Biochemist: Which surface of the target, a WYL domain-containing protein, does this nanobody cover?

Target: MNETEIRRAIQNKLIVEFTYSNHLRVVEPHVLGVCNGSKQILGYQVAGQSSSGGLPEWRRFDLARMSNFRVTTETFPGRRPFPSGQHSPWDQELEIVPA

Starting nanobody: EVQLVESGGGLVQPGGSLRLSCAASGFTFSSDNMYWVRQAPGKGLEWVSEINYNSGSTVYPQSVRGRFTISRDNAKNTLYLQMNSLRPEDTAVYYCAKITWDDDPDGAQALKLVRGQGTLVTVSS

The two are predicted to dock like this:
């Protein structure tokens, strides 16, 4: 259900928010892909909560573990210059943020 | 165990050139994207270059584009960085690196950089 909205956010460079492991995540969605049979996003977490390290940071999130997903109206510039967002290997790349 | 050993650093004048090498072992080199990163004195890590294992396509930040060239030799398990038109701001320890993804306590996978000990490049008159 969230996949259509994730693709829209990626294509339109929109910040997304969701709950993941009981933490609010405020994320630039860069890639939607398949890895080991699971749909995941590669995102740059810019705000929210993290117990494991500082922000901002690149993270991969399983779609199946997201809750309270929403697309915000806040934009981000697009692909980051380095790492490029193409640095994660995928079995299938379904959507990637435009240049 | 992954091992990355950088070499080829040294002292060079502005406008000069250096070629860095990285000997890789402990993983299937030909199946991994490879990277150069650098750390200038008192600064954080900066990504310098990326080379795709499959297509051979390369990525550079604007600060080095046109001056630096990443390449690889899969038969020798060796990564290279050709650095031309060097500037004082290129002074840094240069690291050969690969990316892995580790689970973190939050349950999301976080990027982890595996790198060697580095090789010092000093650009000074």
């Amino acid at each position: 259900m969230n996949e259509t909205e994730i693709r829209r956010a990626i294509q339109n460079k929109l910040i997304v928010e969701f709950t993941y492991s009981n933490h609010l995540r405020v994320v630039e969605p860069h890639v939607l892909g398949v890895c080991n049979g699971s749909k995941q996003i590669l995102g740059y977490q810019v705000a929210g909560q993290s117990s494991s390290g500082g922000l901002p940071e690149w993270r991969r999130f399983d779609l199946a573990r997201m809750s309270n997903f929403r697309v915000t109206t806040e934009t981000f510039p697009g692909r980051r210059p380095f790492p490029s967002g193409q640095h994660s290997p995928w079995d299938q790349e379904l959507e990637i943020v435009p240049a | 165990e992954v091992q990355l050993v950088e070499s080829g650093g040294g002292l060079v004048q502005p406008g000069g050139s250096l070629r860095l090498s990285c000997a890789a072992s402990g993983f299937t080199f030909s199946s991994d994207n490879m990277y150069w990163v650098r750390q200038a004195p008192g600064k954080g890590l900066e990504w310098v270059s990326e080379i795709n294992y499959n297509s051979g396509s390369t990525v550079y930040p604007q600060s080095v584009r046109g001056r630096f060239t990443i390449s690889r030799d899969n038969a020798k398990n060796t990564l290279y960085l050709q650095m031309n038109s060097l500037r004082p701001e290129d002074t840094a320890v240069y690291y050969c690196a690969k990316i892995t993804w580790d689970d973190d306590p939050d349950g999301a996978q976080a990027l982890k950089l595996v790198r060697g000990q580095g090789t010092l490049v000093t650009v000074s008159s």

Structural biologist: It covers strands bearing aromatic and arginine side chains, plus neighbouring serine-rich loops. Every structure and effect on binding here comes from computation rather than experiment. Numbering is sequential along each chain, not by an antibody scheme.

Biochemist: What does the first step, Y35N in CDR1, do?

Structural biologist: Tyr35 rests against the target's His87. Computed binding goes down with asparagine. No reliable placement emerges, but it may be too small to replace the ring.

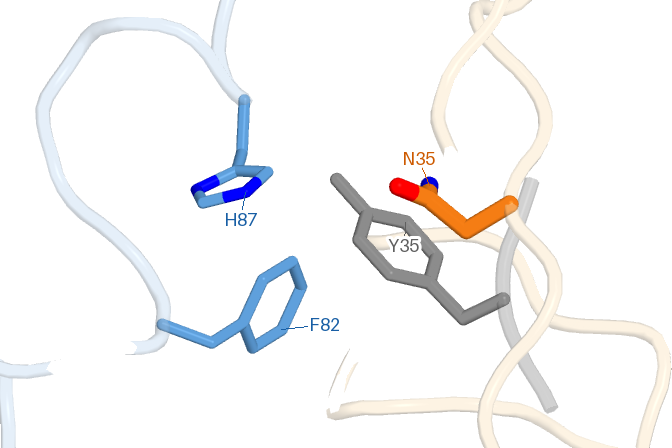
Y35N with target Phe82 and His87, showing the old side chain in gray, the new in orange and target residues in blue. The close-ups each come from a single predicted structure, whose polar contacts are dashed; the text goes by what most predictions agree on, which may be fewer bonds.

Biochemist: And A110R, in CDR3?

Structural biologist: Ala110 grazes target Glu57, Trp58 and Arg59. Predicted affinity is about unchanged. Arginine bonds to the target's Ser52 backbone and pairs with Glu57, but repulsion from Arg59 may offset that.

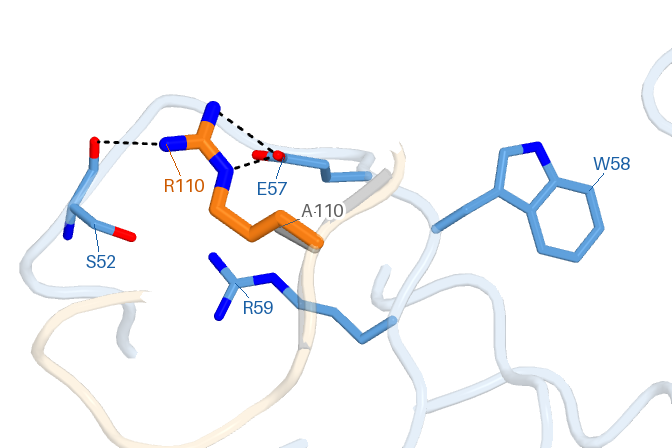
A110R with target Ser52, Glu57, Trp58 and Arg59.

Biochemist: What about D106N with L111F, in the same loop?

Structural biologist: Asp106 forms a salt bridge with target Arg25 and hydrogen bonds with nearby serines; Leu111 touches target Trp58. The pair is expected to reduce affinity. Lost charge or added bulk could be responsible, but there is no dependable structure to consult.

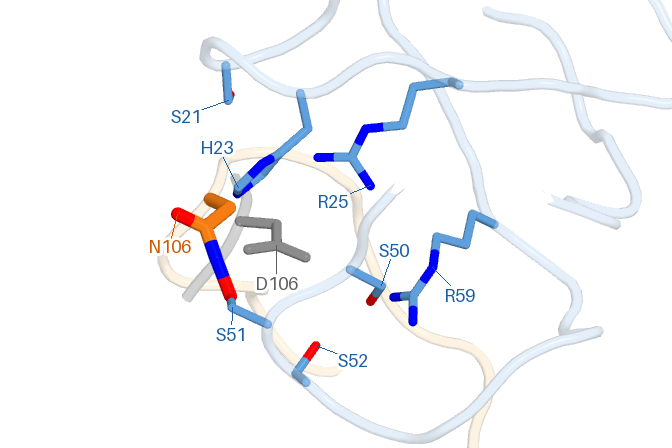
D106N with target Ser21, Arg25, Ser50 and Ser51.

Biochemist: And L111M alone?

Structural biologist: Leucine's contact is again Trp58. Computed binding goes up, making this the incumbent. Met111 keeps that contact, pairs backbones with Trp58 and reaches target Pro83, perhaps because it is longer and more flexible.

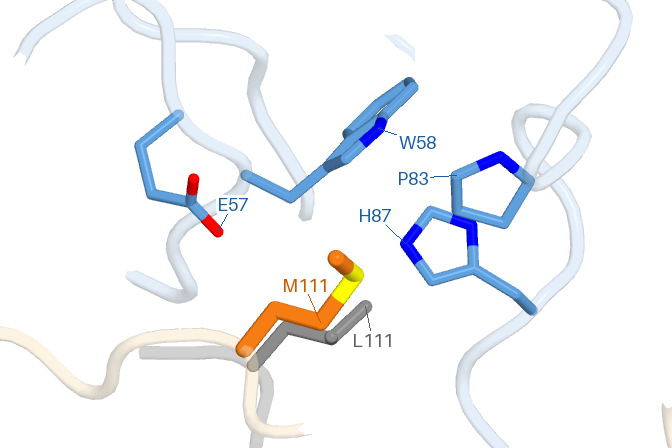
L111M with target Trp58 and Pro83.

Biochemist: How does A108D fare?

Structural biologist: Ala108, in CDR3, lies against target Tyr20 and Phe61. The mutation is expected to enhance affinity and is carried forward. Aspartate retains that packing and adds salt bridges to target Arg25 and Arg59, so it probably suits the local positive charge.

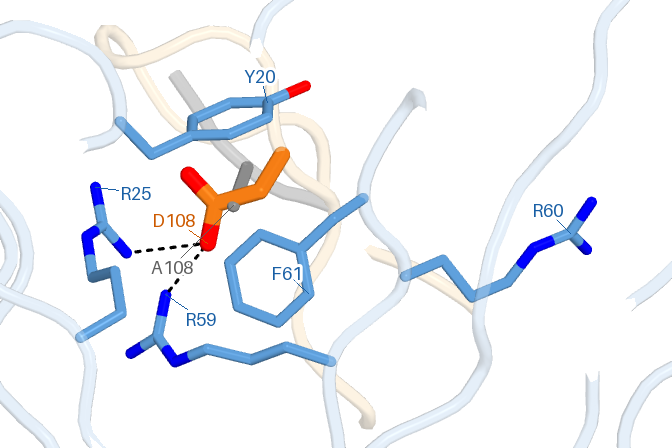
A108D with target Tyr20, Arg25, Arg59 and Phe61.

Biochemist: What about N33Y with D104E?

Structural biologist: Asn33 in CDR1 hydrogen-bonds to the target's Gln86 backbone, while Asp104 in CDR3 bonds to target Ser52 and pairs with Arg59. Computed binding goes up, and both mutations join the incumbent. Those interactions persist, and Tyr33 adds packing against target Gln86 and His87. The ring may explain the gain, though neither mutation is isolated.

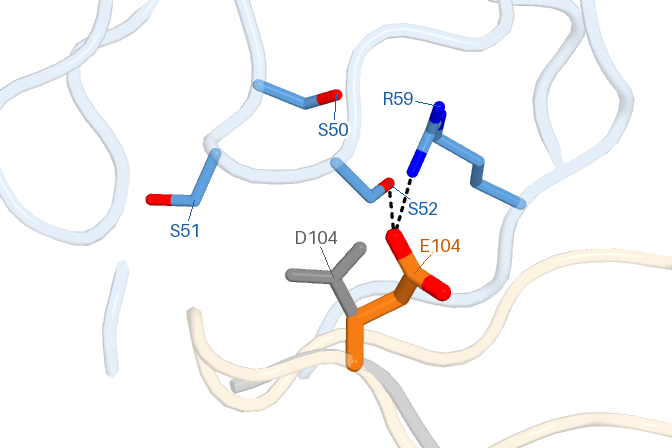
D104E with target Ser52 and Arg59.

Biochemist: And E104S with D108K?

Structural biologist: Both acids pair with target Arg59, and Asp108 also with Arg25. Together these are expected to reduce affinity greatly. The complex cannot be placed with confidence, but removing the acids and putting lysine beside arginines plausibly turns attraction into repulsion.

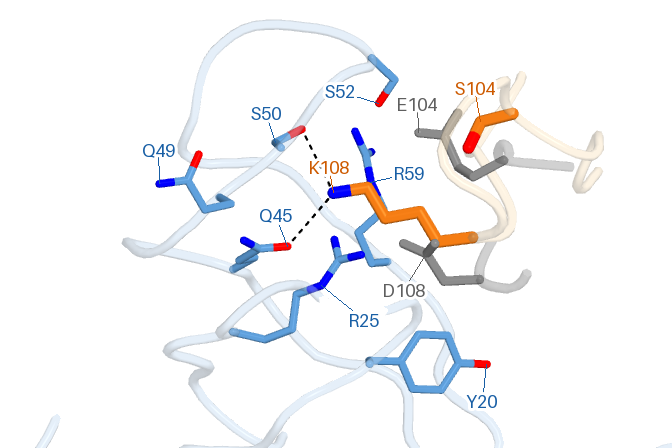
E104S and D108K with target Tyr20, Arg25, Ser52 and Arg59.

Biochemist: What happens with I99M and G107P?

Structural biologist: Within CDR3, Ile99 contacts target Pro83 and His87, while Gly107 skims target Tyr20 and Arg65. Computed binding goes down sharply. No trustworthy arrangement results; proline might distort the loop, but methionine could contribute too.

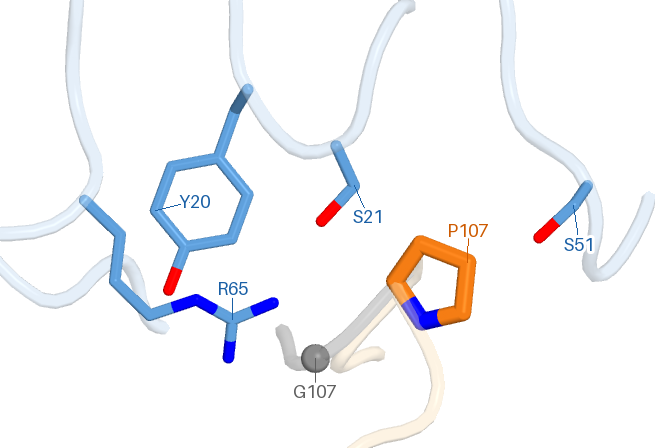
G107P with target Tyr20 and Arg65.

Biochemist: What does A110E do?

Structural biologist: In the incumbent, Ala110 leans on target Arg59. Computed binding stays about level. Glutamate pairs with Arg59 but approaches the target's negative Glu57. As with arginine here, attraction and repulsion seem to cancel.

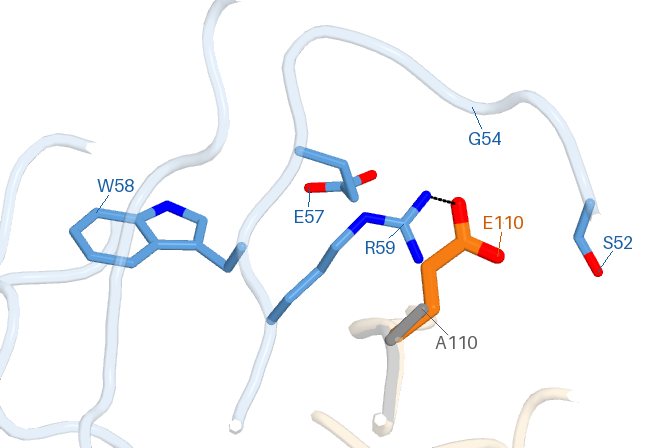
A110E with target Glu57 and Arg59.

Biochemist: And W101F with M111L?

Structural biologist: Trp101 in CDR3 nestles among target Leu42, Trp58, Arg59, Arg60, His87 and Ser88. Met111 touches target Glu57, Trp58 and Pro83. Little change in affinity is expected, so the incumbent stays. Phenylalanine keeps tryptophan's partners, suggesting a smaller ring can serve, while leucine keeps only Trp58. Since methionine was favored earlier, opposing effects could be hidden here.

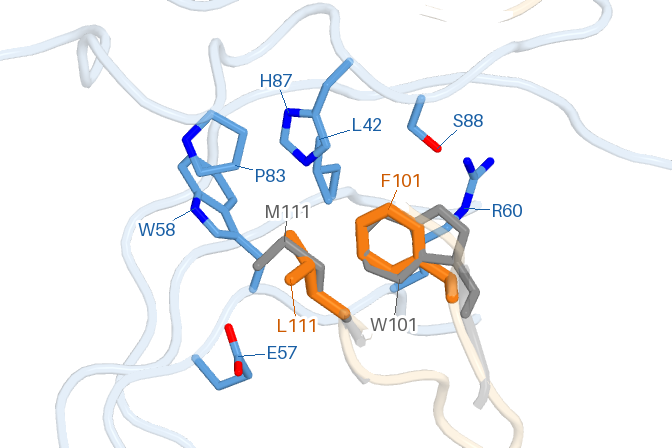
W101F and M111L with target Leu42, Trp58, Arg60, Pro83 and His87.

Biochemist: How about G107Y?

Structural biologist: Glycine only brushes target Tyr20 and Arg65. This step is expected to reduce affinity substantially. Tyrosine packs against Arg65 and its backbone bonds to Tyr20, but binder Glu104 loses its salt bridge and Asp106 its backbone bond to Arg65. The loop may need glycine's compactness or flexibility.

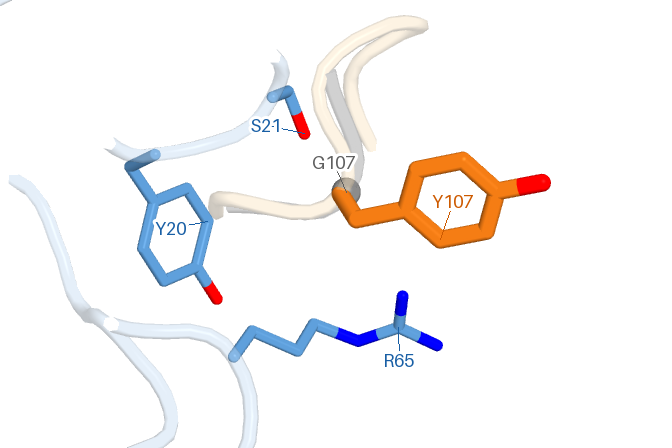
G107Y with target Tyr20, Ser21 and Arg65.

Biochemist: And W101Q with D108Q?

Structural biologist: Trp101 packs broadly around target Trp58, and Asp108 bridges target Arg25 and Arg59. Computed binding goes far down. Gln101 scarcely reaches target Arg60, while Gln108 keeps packing but lacks the salt bridges. Either loss could matter, and their shares are unknown.

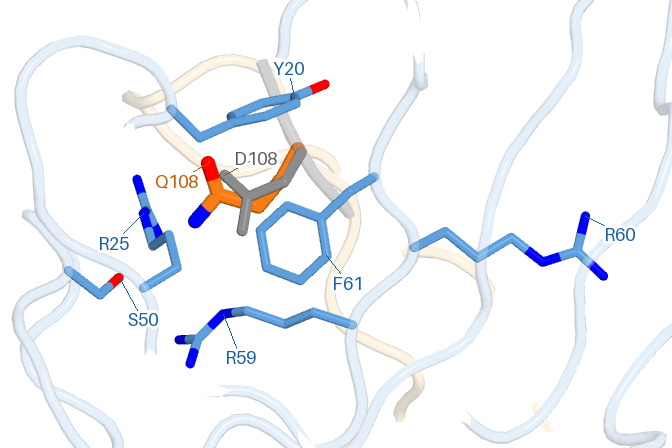
D108Q with target Tyr20, Arg25, Arg59 and Phe61.

Biochemist: What about E104W?

Structural biologist: Glu104 engages target Ser52 and Arg59. Tryptophan is expected to reduce affinity. It rests on Ser52 without the hydrogen bond or salt bridge, suggesting that bulk cannot replace those polar interactions.

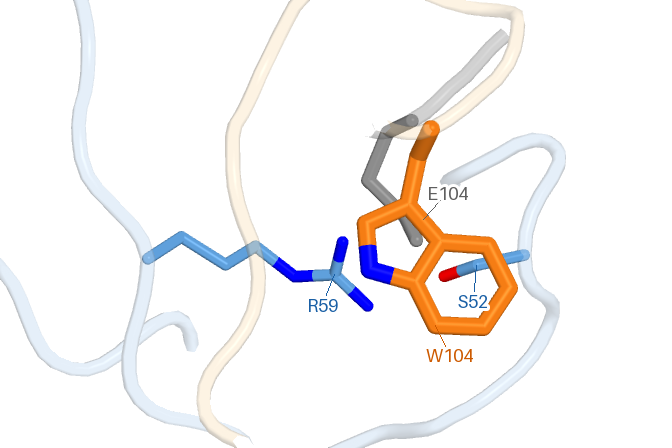
E104W with target Ser52 and Arg59.

Biochemist: And D106T?

Structural biologist: Asp106 pairs with target Arg25 and hydrogen-bonds to Ser51. Here computed binding goes down. Threonine keeps the backbone bonds to target Ser21 and Arg65, but loses Ser51 and offers Arg25 only a hydrogen bond. Charge probably matters, consistent with the step containing D106N.

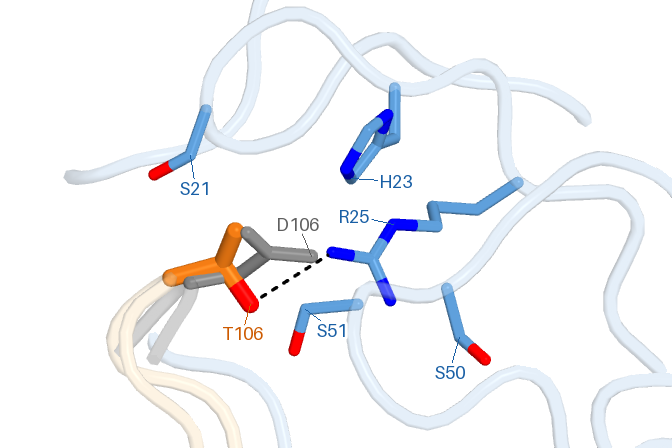
D106T with target Ser21, Arg25 and Ser51.

Biochemist: How does I99E fare?

Structural biologist: Ile99 sits against target Pro83 and His87. The mutation is expected to reduce affinity. Glutamate gains hydrogen bonds to target Ser88 but leaves Pro83, and those bonds may not repay the cost of partly burying a charge.

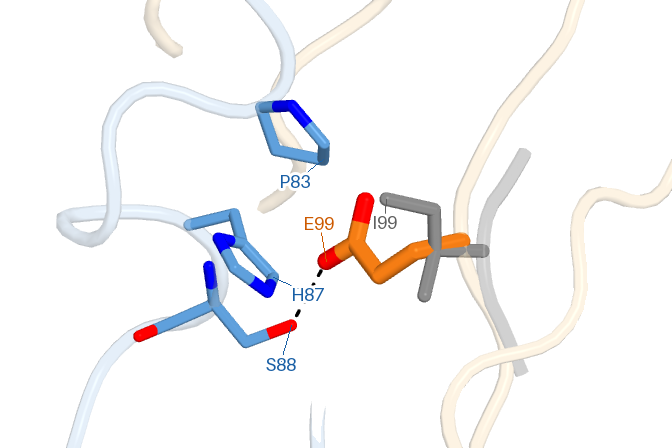
I99E with target Pro83, His87 and Ser88.

Biochemist: And V59I, in CDR2?

Structural biologist: The binder's Val59 touches target Phe82. Computed binding holds roughly steady, so valine stays. Isoleucine makes the same contact, its extra carbon apparently adding little.

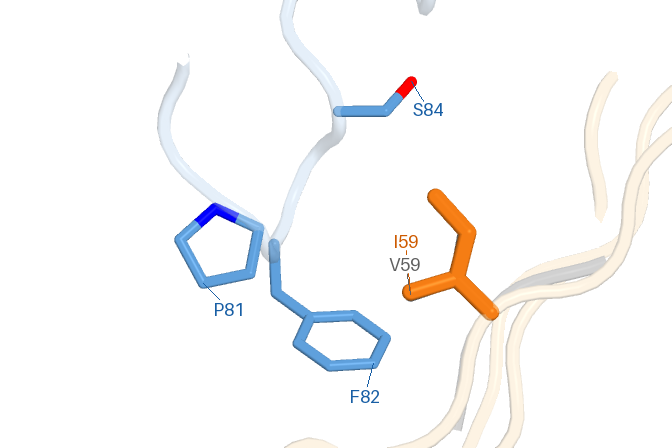
V59I with target Pro81, Phe82 and Ser84.

Biochemist: Which design ranks best overall?

Structural biologist: The incumbent carrying N33Y, D104E, A108D and L111M. Its computed binding is far above the start's, and its interface is predicted with moderate confidence.

Final nanobody: EVQLVESGGGLVQPGGSLRLSCAASGFTFSSDYMYWVRQAPGKGLEWVSEINYNSGSTVYPQSVRGRFTISRDNAKNTLYLQMNSLRPEDTAVYYCAKITWDDEPDGDQAMKLVRGQGTLVTVSS

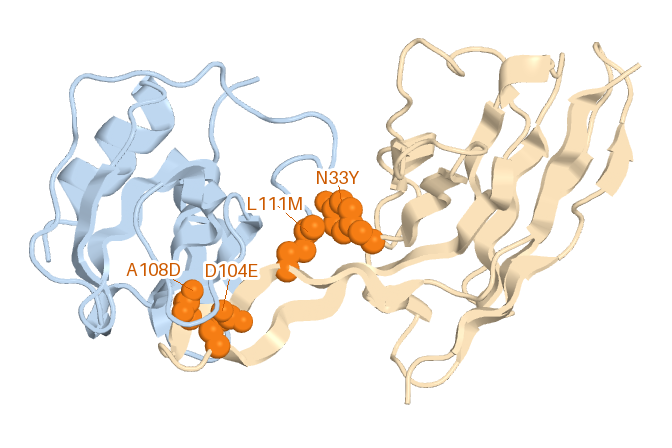
The final complex, with the target pale blue, the binder pale orange and side chains differing from the start as orange spheres.

Biochemist: So what does this target want from a binder?

Structural biologist: The predictions favor an acidic CDR3, with Glu104, Asp106 and Asp108 facing target Arg25, Arg59 and nearby serines. They also favor an aromatic ring at binder position 101, nonpolar isoleucine at 99 and probably methionine at 111. The backbones of binder Gln109 and Met111 pair with the target's strand at Arg60 and Trp58. Outside CDR3, Tyr33, Tyr35, Trp47, Glu50 and Val59 cover the target loop from Phe82 to His87.

Binder position 110 tolerates either charge, and 59 a slightly larger side chain, without predicted gain. The predictions argue against neutralizing or reversing the acids, replacing Gly107, putting an acid at 99, or exchanging the rings at 35 and 101 for amides, although the evidence on charge reversal and position 101 comes only from paired mutations.